# A nanobody against archaeal translation initiation factor 1A

A tryptophan on a loop of archaeal translation initiation factor 1A marks the site where this nanobody sits, near a second tryptophan and several arginines and lysines. All structures and binding effects described here are computed, and none is measured.

Target sequence: MVKKPRVPQQTEFKVRLPNRNENEMFALAIQLMGATQIKAQCEDGKERMCRIKGTMKKKVWIRAGDVLIIRLWDWQKDRADIIWRYFGTQSEHLKRNGYLNNLPV

Starting nanobody: QVQLVESGGGLVQAGGSLRLSCAASGIWSSIDSVGWYRQAPGKERELVAGIDMEESSTYYADSVKGRFTISRDNAKNTVYLQMNSLKPEDTAVYYCAAKLDDPTYRTYWGQGTQVTVSS

Here is the predicted structure of the unmutated complex.
């Protein structure tokens, strides 16, 4: 009886990426600016005051050095909302795969 | 998930008024912002008014400032666009769009309502 070789289970570590059609981009948290705002260095080279959204306010603590997804306001592109915060393993994955080349990480 | 239904469009004479409604079905408390957009034939869709639900701050395009007012009624899950002193150049299909503060952070669009302003 021929033993069937073990096939490695394919695992794909998927992380959420910015939806460019929704004016989303990567950003790096630089400094807390009160309870609900973060100063962030954004992927497009600009620094912005970014608002922490309600879905994150009670679930997630954002610290300097965290990699984020931000979404620009439709009528005020110098403002943005933080819609996602990556865990350290996720941000390392993004960095290894060249997604964060426009951030000072 | 949310569905948006616009209403209140129609035919009106120049100088007249209309109030558009954008009624949301689904989780109203998840709506982060609402924008009113318009698109005339042969033109690109443009944002004419917006409201941020958290700060209650508003935006108006220069072409409608002083004539249009965006507002909301949380009890009815509805955002309004009061359009006063209407001009023929305001003729367009008007769409509401909502951005949700949910895990997807998607934008949802209504189907549009026609506004026609005659001379």
């Amino acid at each position: 009886m021929v033993k069937k070789p073990r096939v490695p289970q394919q695992t794909e570590f998927k992380v959420r990426l910015p939806n460019r059609n929704e004016n989303e981009m990567f950003a790096l948290a630089i400094q807390l600016m009160g309870a609900t705002q973060i100063k962030a260095q954004c992927e497009d080279g600009k620094e912005r005051m970014c608002r922490i959204k309600g879905t994150m306010k009670k679930k997630v603590w954002i610290r300097a050095g965290d990699v984020l997804i931000i979404r620009l306001w439709d009528w005020q592109k110098d403002r943005a909302d933080i819609i996602w915060r990556y865990f350290g393993t996720q941000s390392e994955h993004l960095k290894r795969n060249g997604y964060l080349n426009n951030l000072p990480v | 998930q949310v569905q948006l239904v616009e209403s209140g469009g129609g035919l009106v004479q120049a100088g007249g008024s209309l109030r558009l409604s954008c009624a949301a079905s689904g989780i109203w408390s998840s709506i982060d912002s609402v924008g009113w957009y318009r698109q005339a034939p042969g033109k690109e869709r443009e944002l004419v008014a917006g409201i941020d639900m958290e700060e209650s701050s508003t935006y108006y395009a220069d072409s409608v400032k002083g004539r249009f007012t965006i507002s909301r009624d949380n009890a009815k899950n509805t955002v309004y666009l009061q359009m006063n002193s209407l001009k023929p150049e305001d003729t367009a299909v008007y769409y509401c769009a909502a951005k949700l503060d949910d895990p997807t952070y998607r934008t949802y669009w209504g189907q549009g309502t026609q506004v026609t302003v005659s001379s």

Numbering runs sequentially along each chain, without an antibody scheme. The tryptophan is target Trp75, which lies against binder Leu47 and Tyr59. Acidic residues in the binder's CDR2 loop gather around target Arg51, while CDR3 reaches target Thr55 and Arg71. Every replacement is in the binder, and each mutant is made from and compared with the working design, the best so far.

## CDR2 and its neighbouring loops

The first mutant, isoleucine 51 to proline with aspartate 101 to threonine, seems to hurt predicted binding badly. Binder Ile51 only grazes target Trp75, whereas binder Asp101 hydrogen-bonds to the backbone of target Gly54 and Thr55. No reliable pose emerges. Proline may distort CDR2, or threonine may lose those bonds.

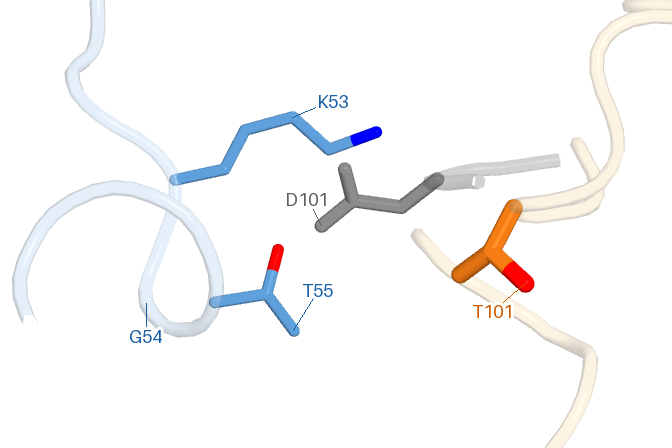
Aspartate 101 to threonine beside target Lys53, Gly54 and Thr55, with the old side chain gray, the new one orange and target residues blue. These views use one predicted model apiece and draw its polar contacts as dashes; a bond that most other predictions lack is treated as absent in the text.

Changing aspartate 52 to glutamate, tyrosine 59 to arginine and threonine 104 to histidine is predicted to impair binding severely. Binder Asp52 ordinarily forms a salt bridge with target Arg51, and binder Tyr59 rests on target Trp75. Disturbing either could explain why the mutant cannot be placed confidently.

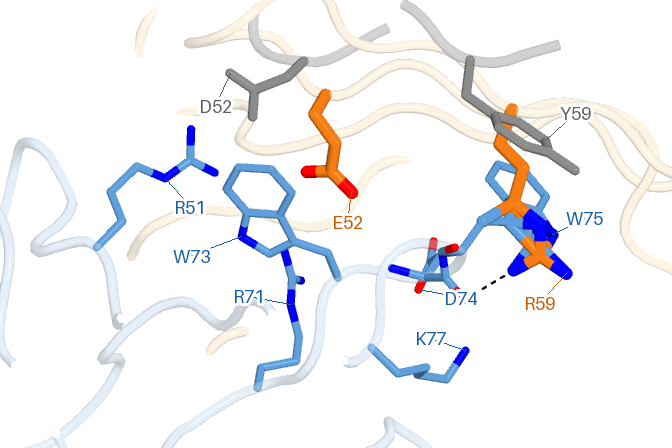
Aspartate 52 to glutamate and tyrosine 59 to arginine, near target Arg51, Trp73 and Trp75.

For serine 33 to phenylalanine, aspartate 52 to glutamate and threonine 107 to serine, the computed binding outlook is strongly negative. The pose is uncertain, but phenylalanine may crowd target Trp75, which serine just brushes, and a longer acid may fit poorly against target Arg51 and Trp73.

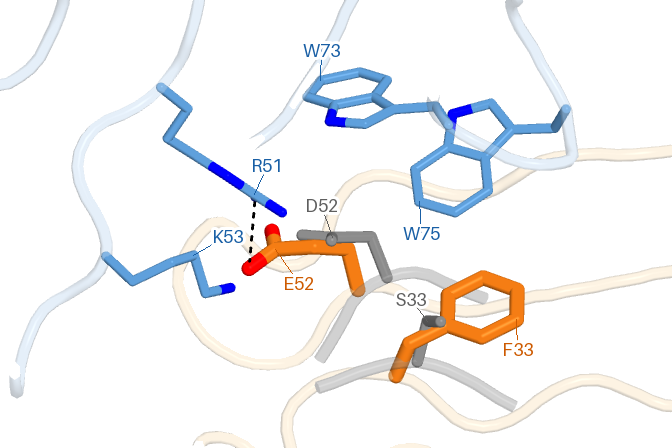
Aspartate 52 to glutamate and serine 33 to phenylalanine, near target Arg51, Trp73 and Trp75.

Combining aspartate 32 to glutamine, aspartate 52 to valine and serine 57 to leucine yields a binder expected to grip far less firmly. It lacks the acids that paired with target Lys53 and Arg51, a plausible reason why no convincing complex appears.

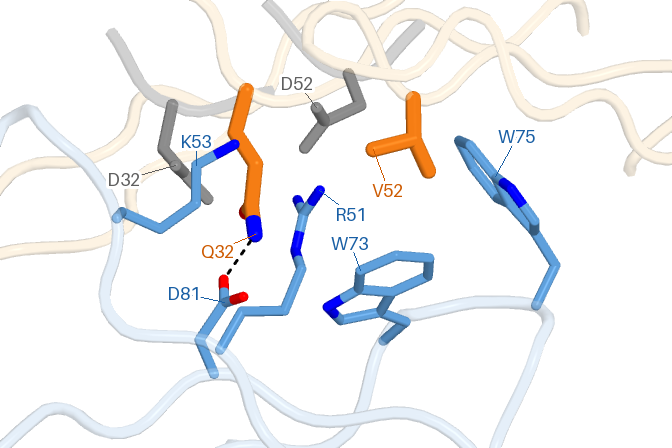
Aspartate 32 to glutamine and aspartate 52 to valine, near target Arg51, Lys53 and Asp81.

Next come valine 34 to phenylalanine, glutamate 55 to aspartate and serine 57 to threonine. Predicted binding is greatly diminished, and the pose is unresolved. Binder Glu55 bridges target Arg51 and Arg79, which a shorter acid may not reach, though added bulk at position 34 could also be responsible.

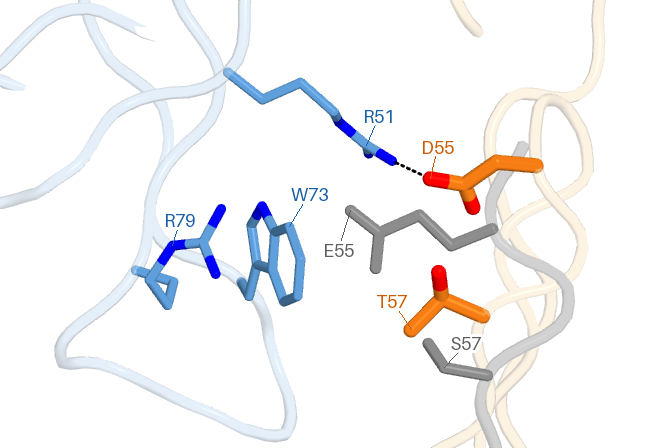
Glutamate 55 to aspartate and serine 57 to threonine, near target Arg51, Trp73 and Arg79.

## Around target Arg71

In this model, glutamate 55 to aspartate, lysine 99 to arginine and arginine 106 to lysine appear to leave the nanobody much worse at binding. Binder Lys99 normally pairs with target Glu22 and Asp74. Every charge is conserved, yet no dependable pose remains, suggesting that side-chain length and shape matter too.

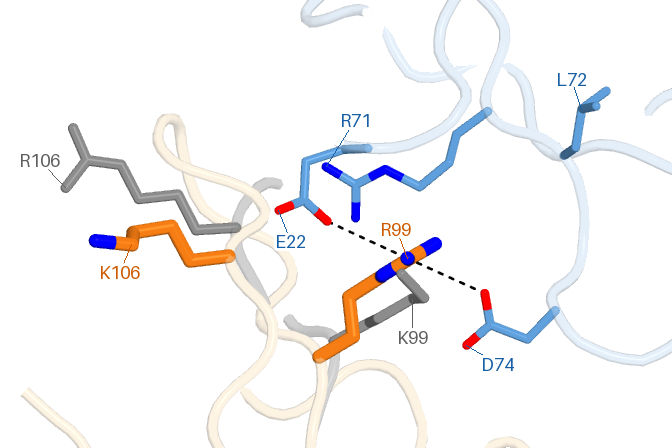
Lysine 99 to arginine and arginine 106 to lysine, near target Glu22, Arg71 and Asp74.

Aspartate 52 to glutamine with tyrosine 105 to phenylalanine seems to hurt modelled binding greatly. The first removes a charge facing target Arg51, and the second removes the hydroxyl available to bond with target Thr55. Either loss might account for the mutant's uncertain placement.

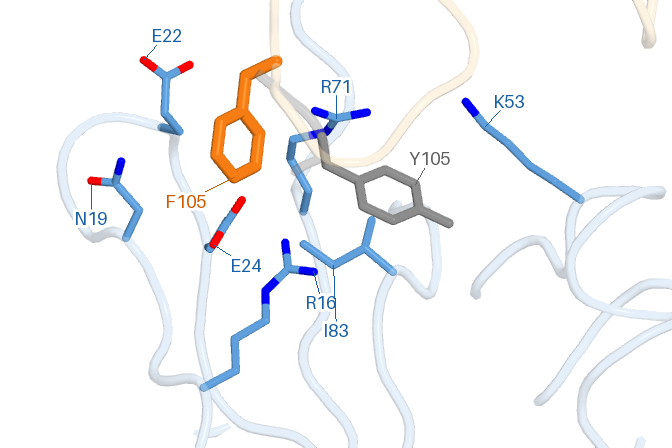
Tyrosine 105 to phenylalanine, near target Arg16, Arg71 and Ile83.

Aspartate 32 to tyrosine with arginine 106 to aspartate is predicted to improve binding greatly. Binder Asp32 pairs with target Lys53 but sits near the like charge of target Asp81. Tyrosine instead lies against that lysine and hydrogen-bonds to target Arg71, plausibly relieving repulsion.

Binder position 106 goes from a glancing contact to no steady one, although its contribution cannot be separated. Binder Glu54 loses its salt bridge to target Lys57. Both replacements enter the working design.

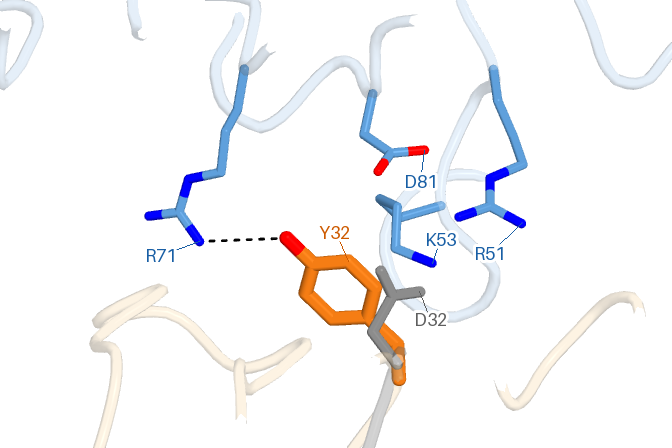
Aspartate 32 to tyrosine, near target Lys53, Arg71 and Asp81.

## CDR3 and the target helix

For aspartate 52 to glutamate with aspartate 101 to asparagine, the predicted outlook is sharply negative. Asparagine resembles aspartate in shape, but being neutral it may hold the backbone of target Gly54 and Thr55 less well. No trustworthy pose supports this, and the longer acid at binder position 52 is also suspect.

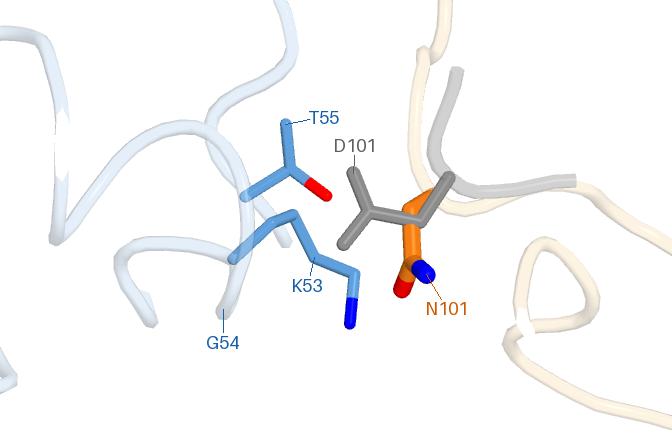
Aspartate 101 to asparagine, laid onto the earlier design's pose beside target Lys53, Gly54 and Thr55.

Aspartate 101 to alanine with proline 103 to aspartate yields a far weaker computed grip and no settled pose. Alanine cannot make side-chain hydrogen bonds to target Gly54 and Thr55, and removing proline may loosen the backbone that bonds to target Arg16.

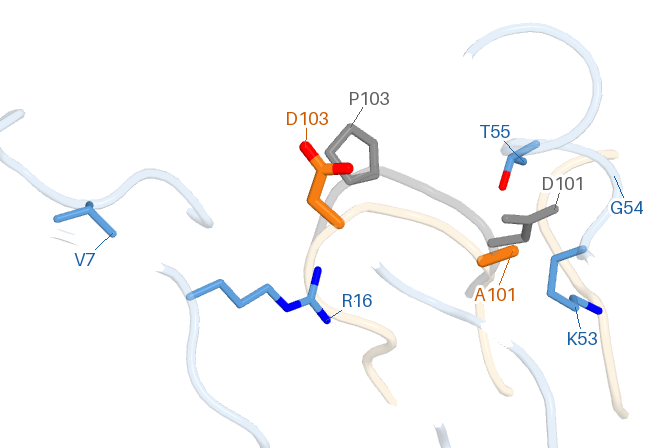
Aspartate 101 to alanine and proline 103 to aspartate, near target Arg16, Gly54 and Thr55.

Here proline 103 to glutamate, aspartate 106 to arginine and threonine 107 to valine are examined. Predicted binding is enhanced. Where proline offered a backbone bond to target Arg16, glutamate lies along target Lys59 and forms a salt bridge with it. Valine trades a hydrogen bond to target Glu22 for packing, and the restored arginine only skims target Arg71.

Elsewhere, binder Tyr32 gains packing against target Asp81, while binder Lys99 settles against target Arg71 and loses its bridge to target Glu22. The new charge pair is an appealing explanation, but it is not isolated. All three replacements are carried forward.

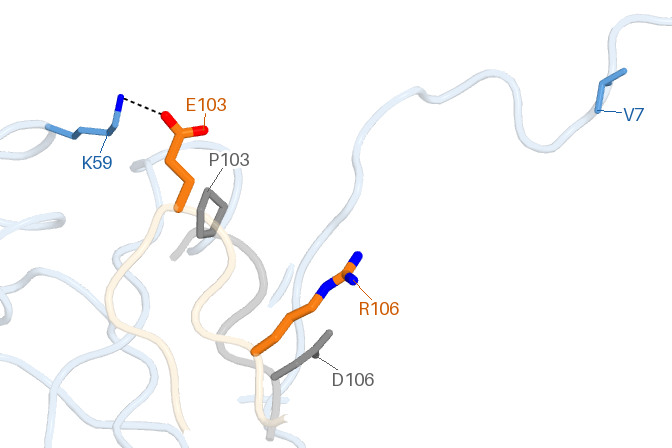
Proline 103 to glutamate and aspartate 106 to arginine, with target Val7 and Lys59.

In this model, tyrosine 32 to aspartate, lysine 99 to arginine and glutamate 103 to proline appear to leave a much poorer binder. Salt bridges form to target Arg51, Lys53 and Glu22, but the one to target Lys59 disappears, and like charges now sit near target Asp81 and Arg71. Added charge pairs seem not to repay those costs.

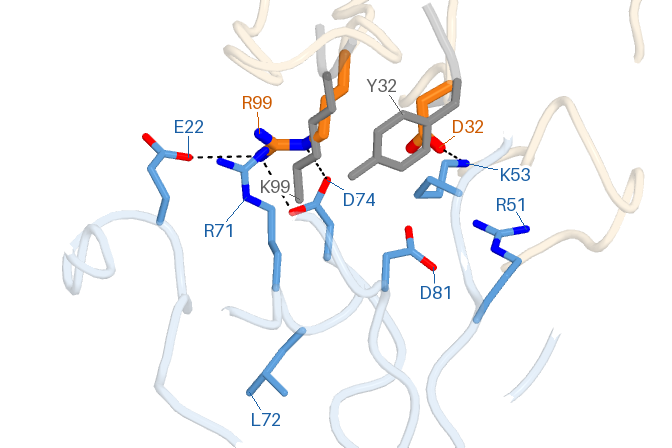
Tyrosine 32 to aspartate and lysine 99 to arginine, near target Lys53, Arg71, Asp74 and Asp81.

Glutamate 103 to aspartate with threonine 104 to aspartate seems to hurt predicted binding severely. Binder residue 103 leaves target Lys59 for Thr55, and residue 104 switches its backbone bond from target Arg16 to Lys53. The pose shifts, costing framework contacts with target Asp74. The shorter acid may lack the reach to hold the earlier arrangement.

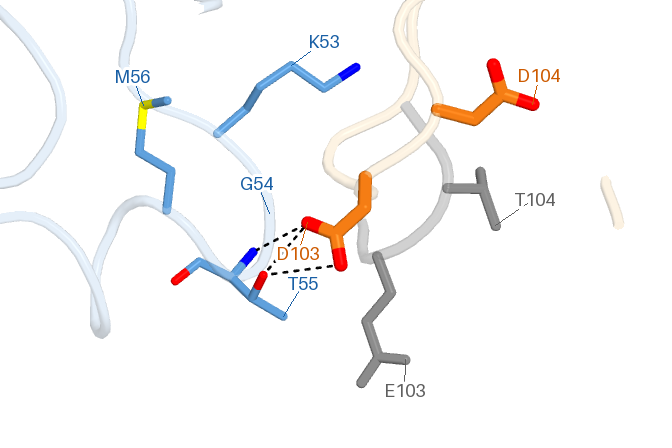
Glutamate 103 to aspartate and threonine 104 to aspartate, with the old binder laid onto the new pose near target Lys53 and Thr55.

## The target's strands and tryptophan loop

Serine 57 to lysine, tyrosine 59 to isoleucine and tyrosine 105 to lysine are expected to impair binding heavily. In the working design, binder Tyr59 covers target Trp75, and binder Tyr105 nestles against target Lys53, Met56 and Ile83. Losing these broad rings may be why no credible pose is found.

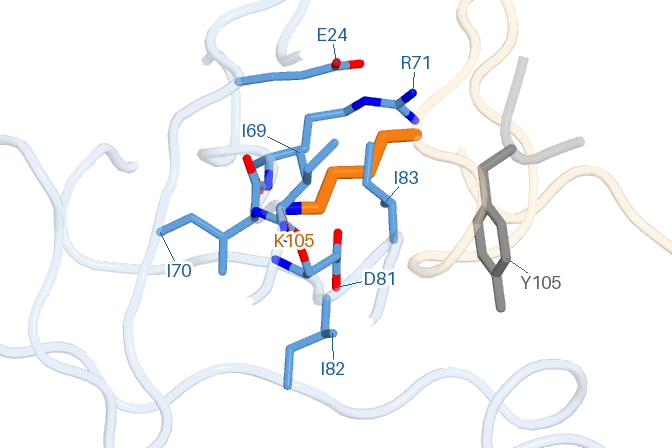
Tyrosine 105 to lysine, laid onto the earlier design's pose near target Arg71 and Ile83.

For aspartate 52 to tryptophan, glutamate 54 to aspartate and glutamate 103 to lysine, the modelled outlook is very poor. The acids facing target Arg51 are removed or shortened, and the partner of target Lys59 becomes positive. Charge mismatch is plausible, though the mutant has no clear pose to confirm it.

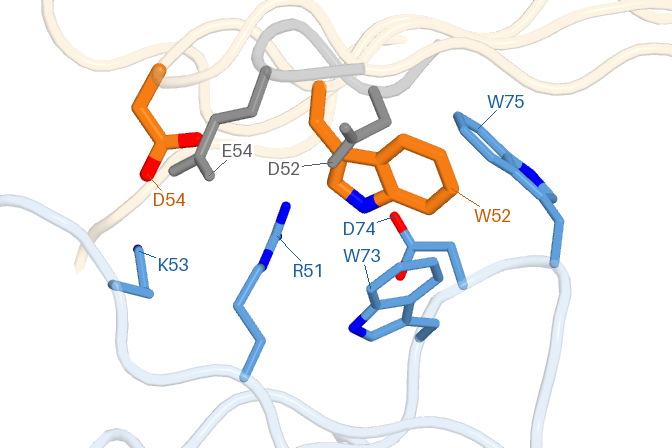
Aspartate 52 to tryptophan and glutamate 54 to aspartate, near target Arg51, Lys53 and Trp73.

## The base of CDR3

Serine 57 to alanine, lysine 99 to arginine and aspartate 102 to tyrosine yield a binder predicted to hold far less firmly. Binder Ser57 and Asp102 hardly meet the target, whereas binder Lys99 pairs with target Asp74. Without a reliable pose, the contacts do not settle the cause.

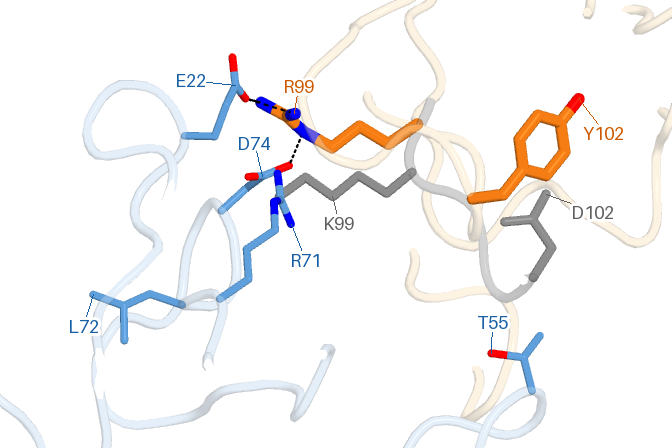
Lysine 99 to arginine and aspartate 102 to tyrosine, near target Thr55, Arg71 and Asp74.

Now consider lysine 99 to histidine with aspartate 101 to glutamate. Computed binding is diminished. Glutamate keeps hydrogen bonds to target Gly54 and Thr55, but histidine, shorter and mostly neutral, gives up the salt bridge to target Asp74. Binder Glu103 also lets go of target Lys59, and both losses may contribute.

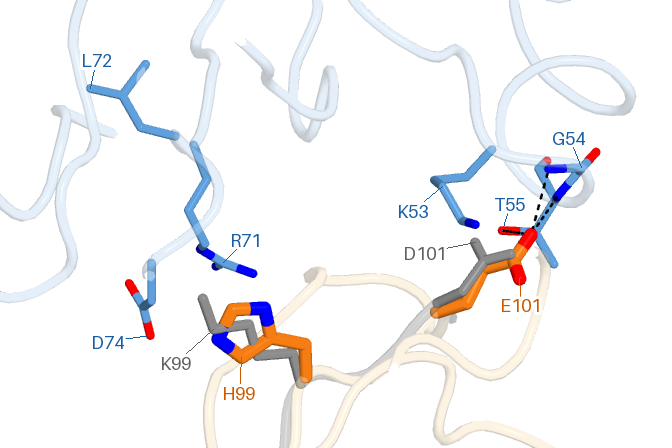
Aspartate 101 to glutamate and lysine 99 to histidine, near target Gly54, Thr55, Arg71 and Asp74.

In this model, lysine 99 to arginine, threonine 104 to serine and valine 107 to threonine appear to leave the nanobody worse at binding. Serine keeps the backbone bond to target Arg16, and arginine and threonine gain polar contacts with target Glu22. However, binder Arg99 brings its charge near target Arg71, and binder Tyr105 and Trp109 lose hydrogen bonds to target Arg16 and Glu22, respectively, perhaps outweighing the gains.

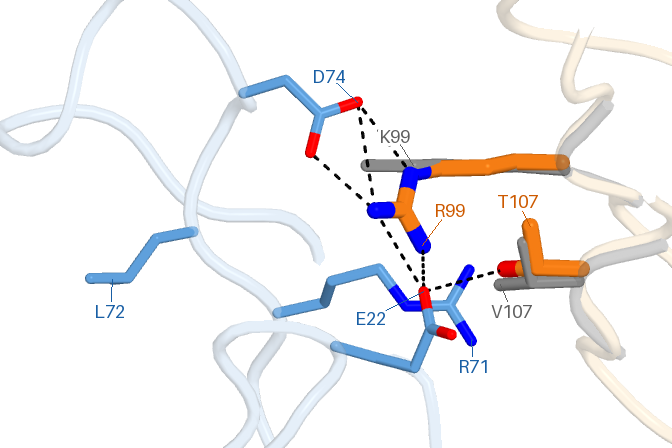
Lysine 99 to arginine and valine 107 to threonine, near target Glu22, Arg71 and Asp74.

## The whole interface

The best design overall carries aspartate 32 to tyrosine, proline 103 to glutamate and threonine 107 to valine. It is predicted to bind far better than the start, with moderate confidence in its interface.

Final nanobody: QVQLVESGGGLVQAGGSLRLSCAASGIWSSIYSVGWYRQAPGKERELVAGIDMEESSTYYADSVKGRFTISRDNAKNTVYLQMNSLKPEDTAVYYCAAKLDDETYRVYWGQGTQVTVSS

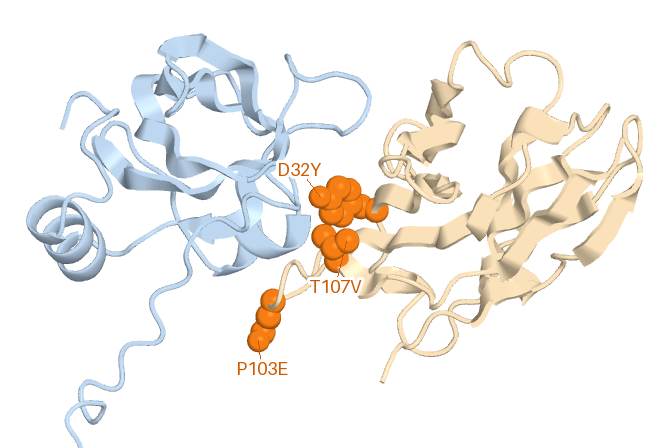
The final complex, with the target pale blue, the binder pale orange and side chains that differ from the start as orange spheres.

The predictions favor binder acids facing the target's positive charges: Asp52 and Glu54 at target Arg51, Glu55 at target Arg79, and Glu103 at target Lys59. They also favor binder Asp101 against the backbone of target Gly54 and Thr55, and binder Lys99 beside target Asp74. Packing comes from binder Tyr32 and Tyr105 around target Lys53, binder Leu47 and Tyr59 on target Trp75, and binder Val107 on target Glu22.

Because every mutant combines replacements, these preferences remain inferences. On that footing, the predictions favor keeping the contacting tyrosines, avoiding like charges near target Asp81, Arg71 and Lys59, and avoiding even conservative swaps that alter the reach of the binder's charged contacts.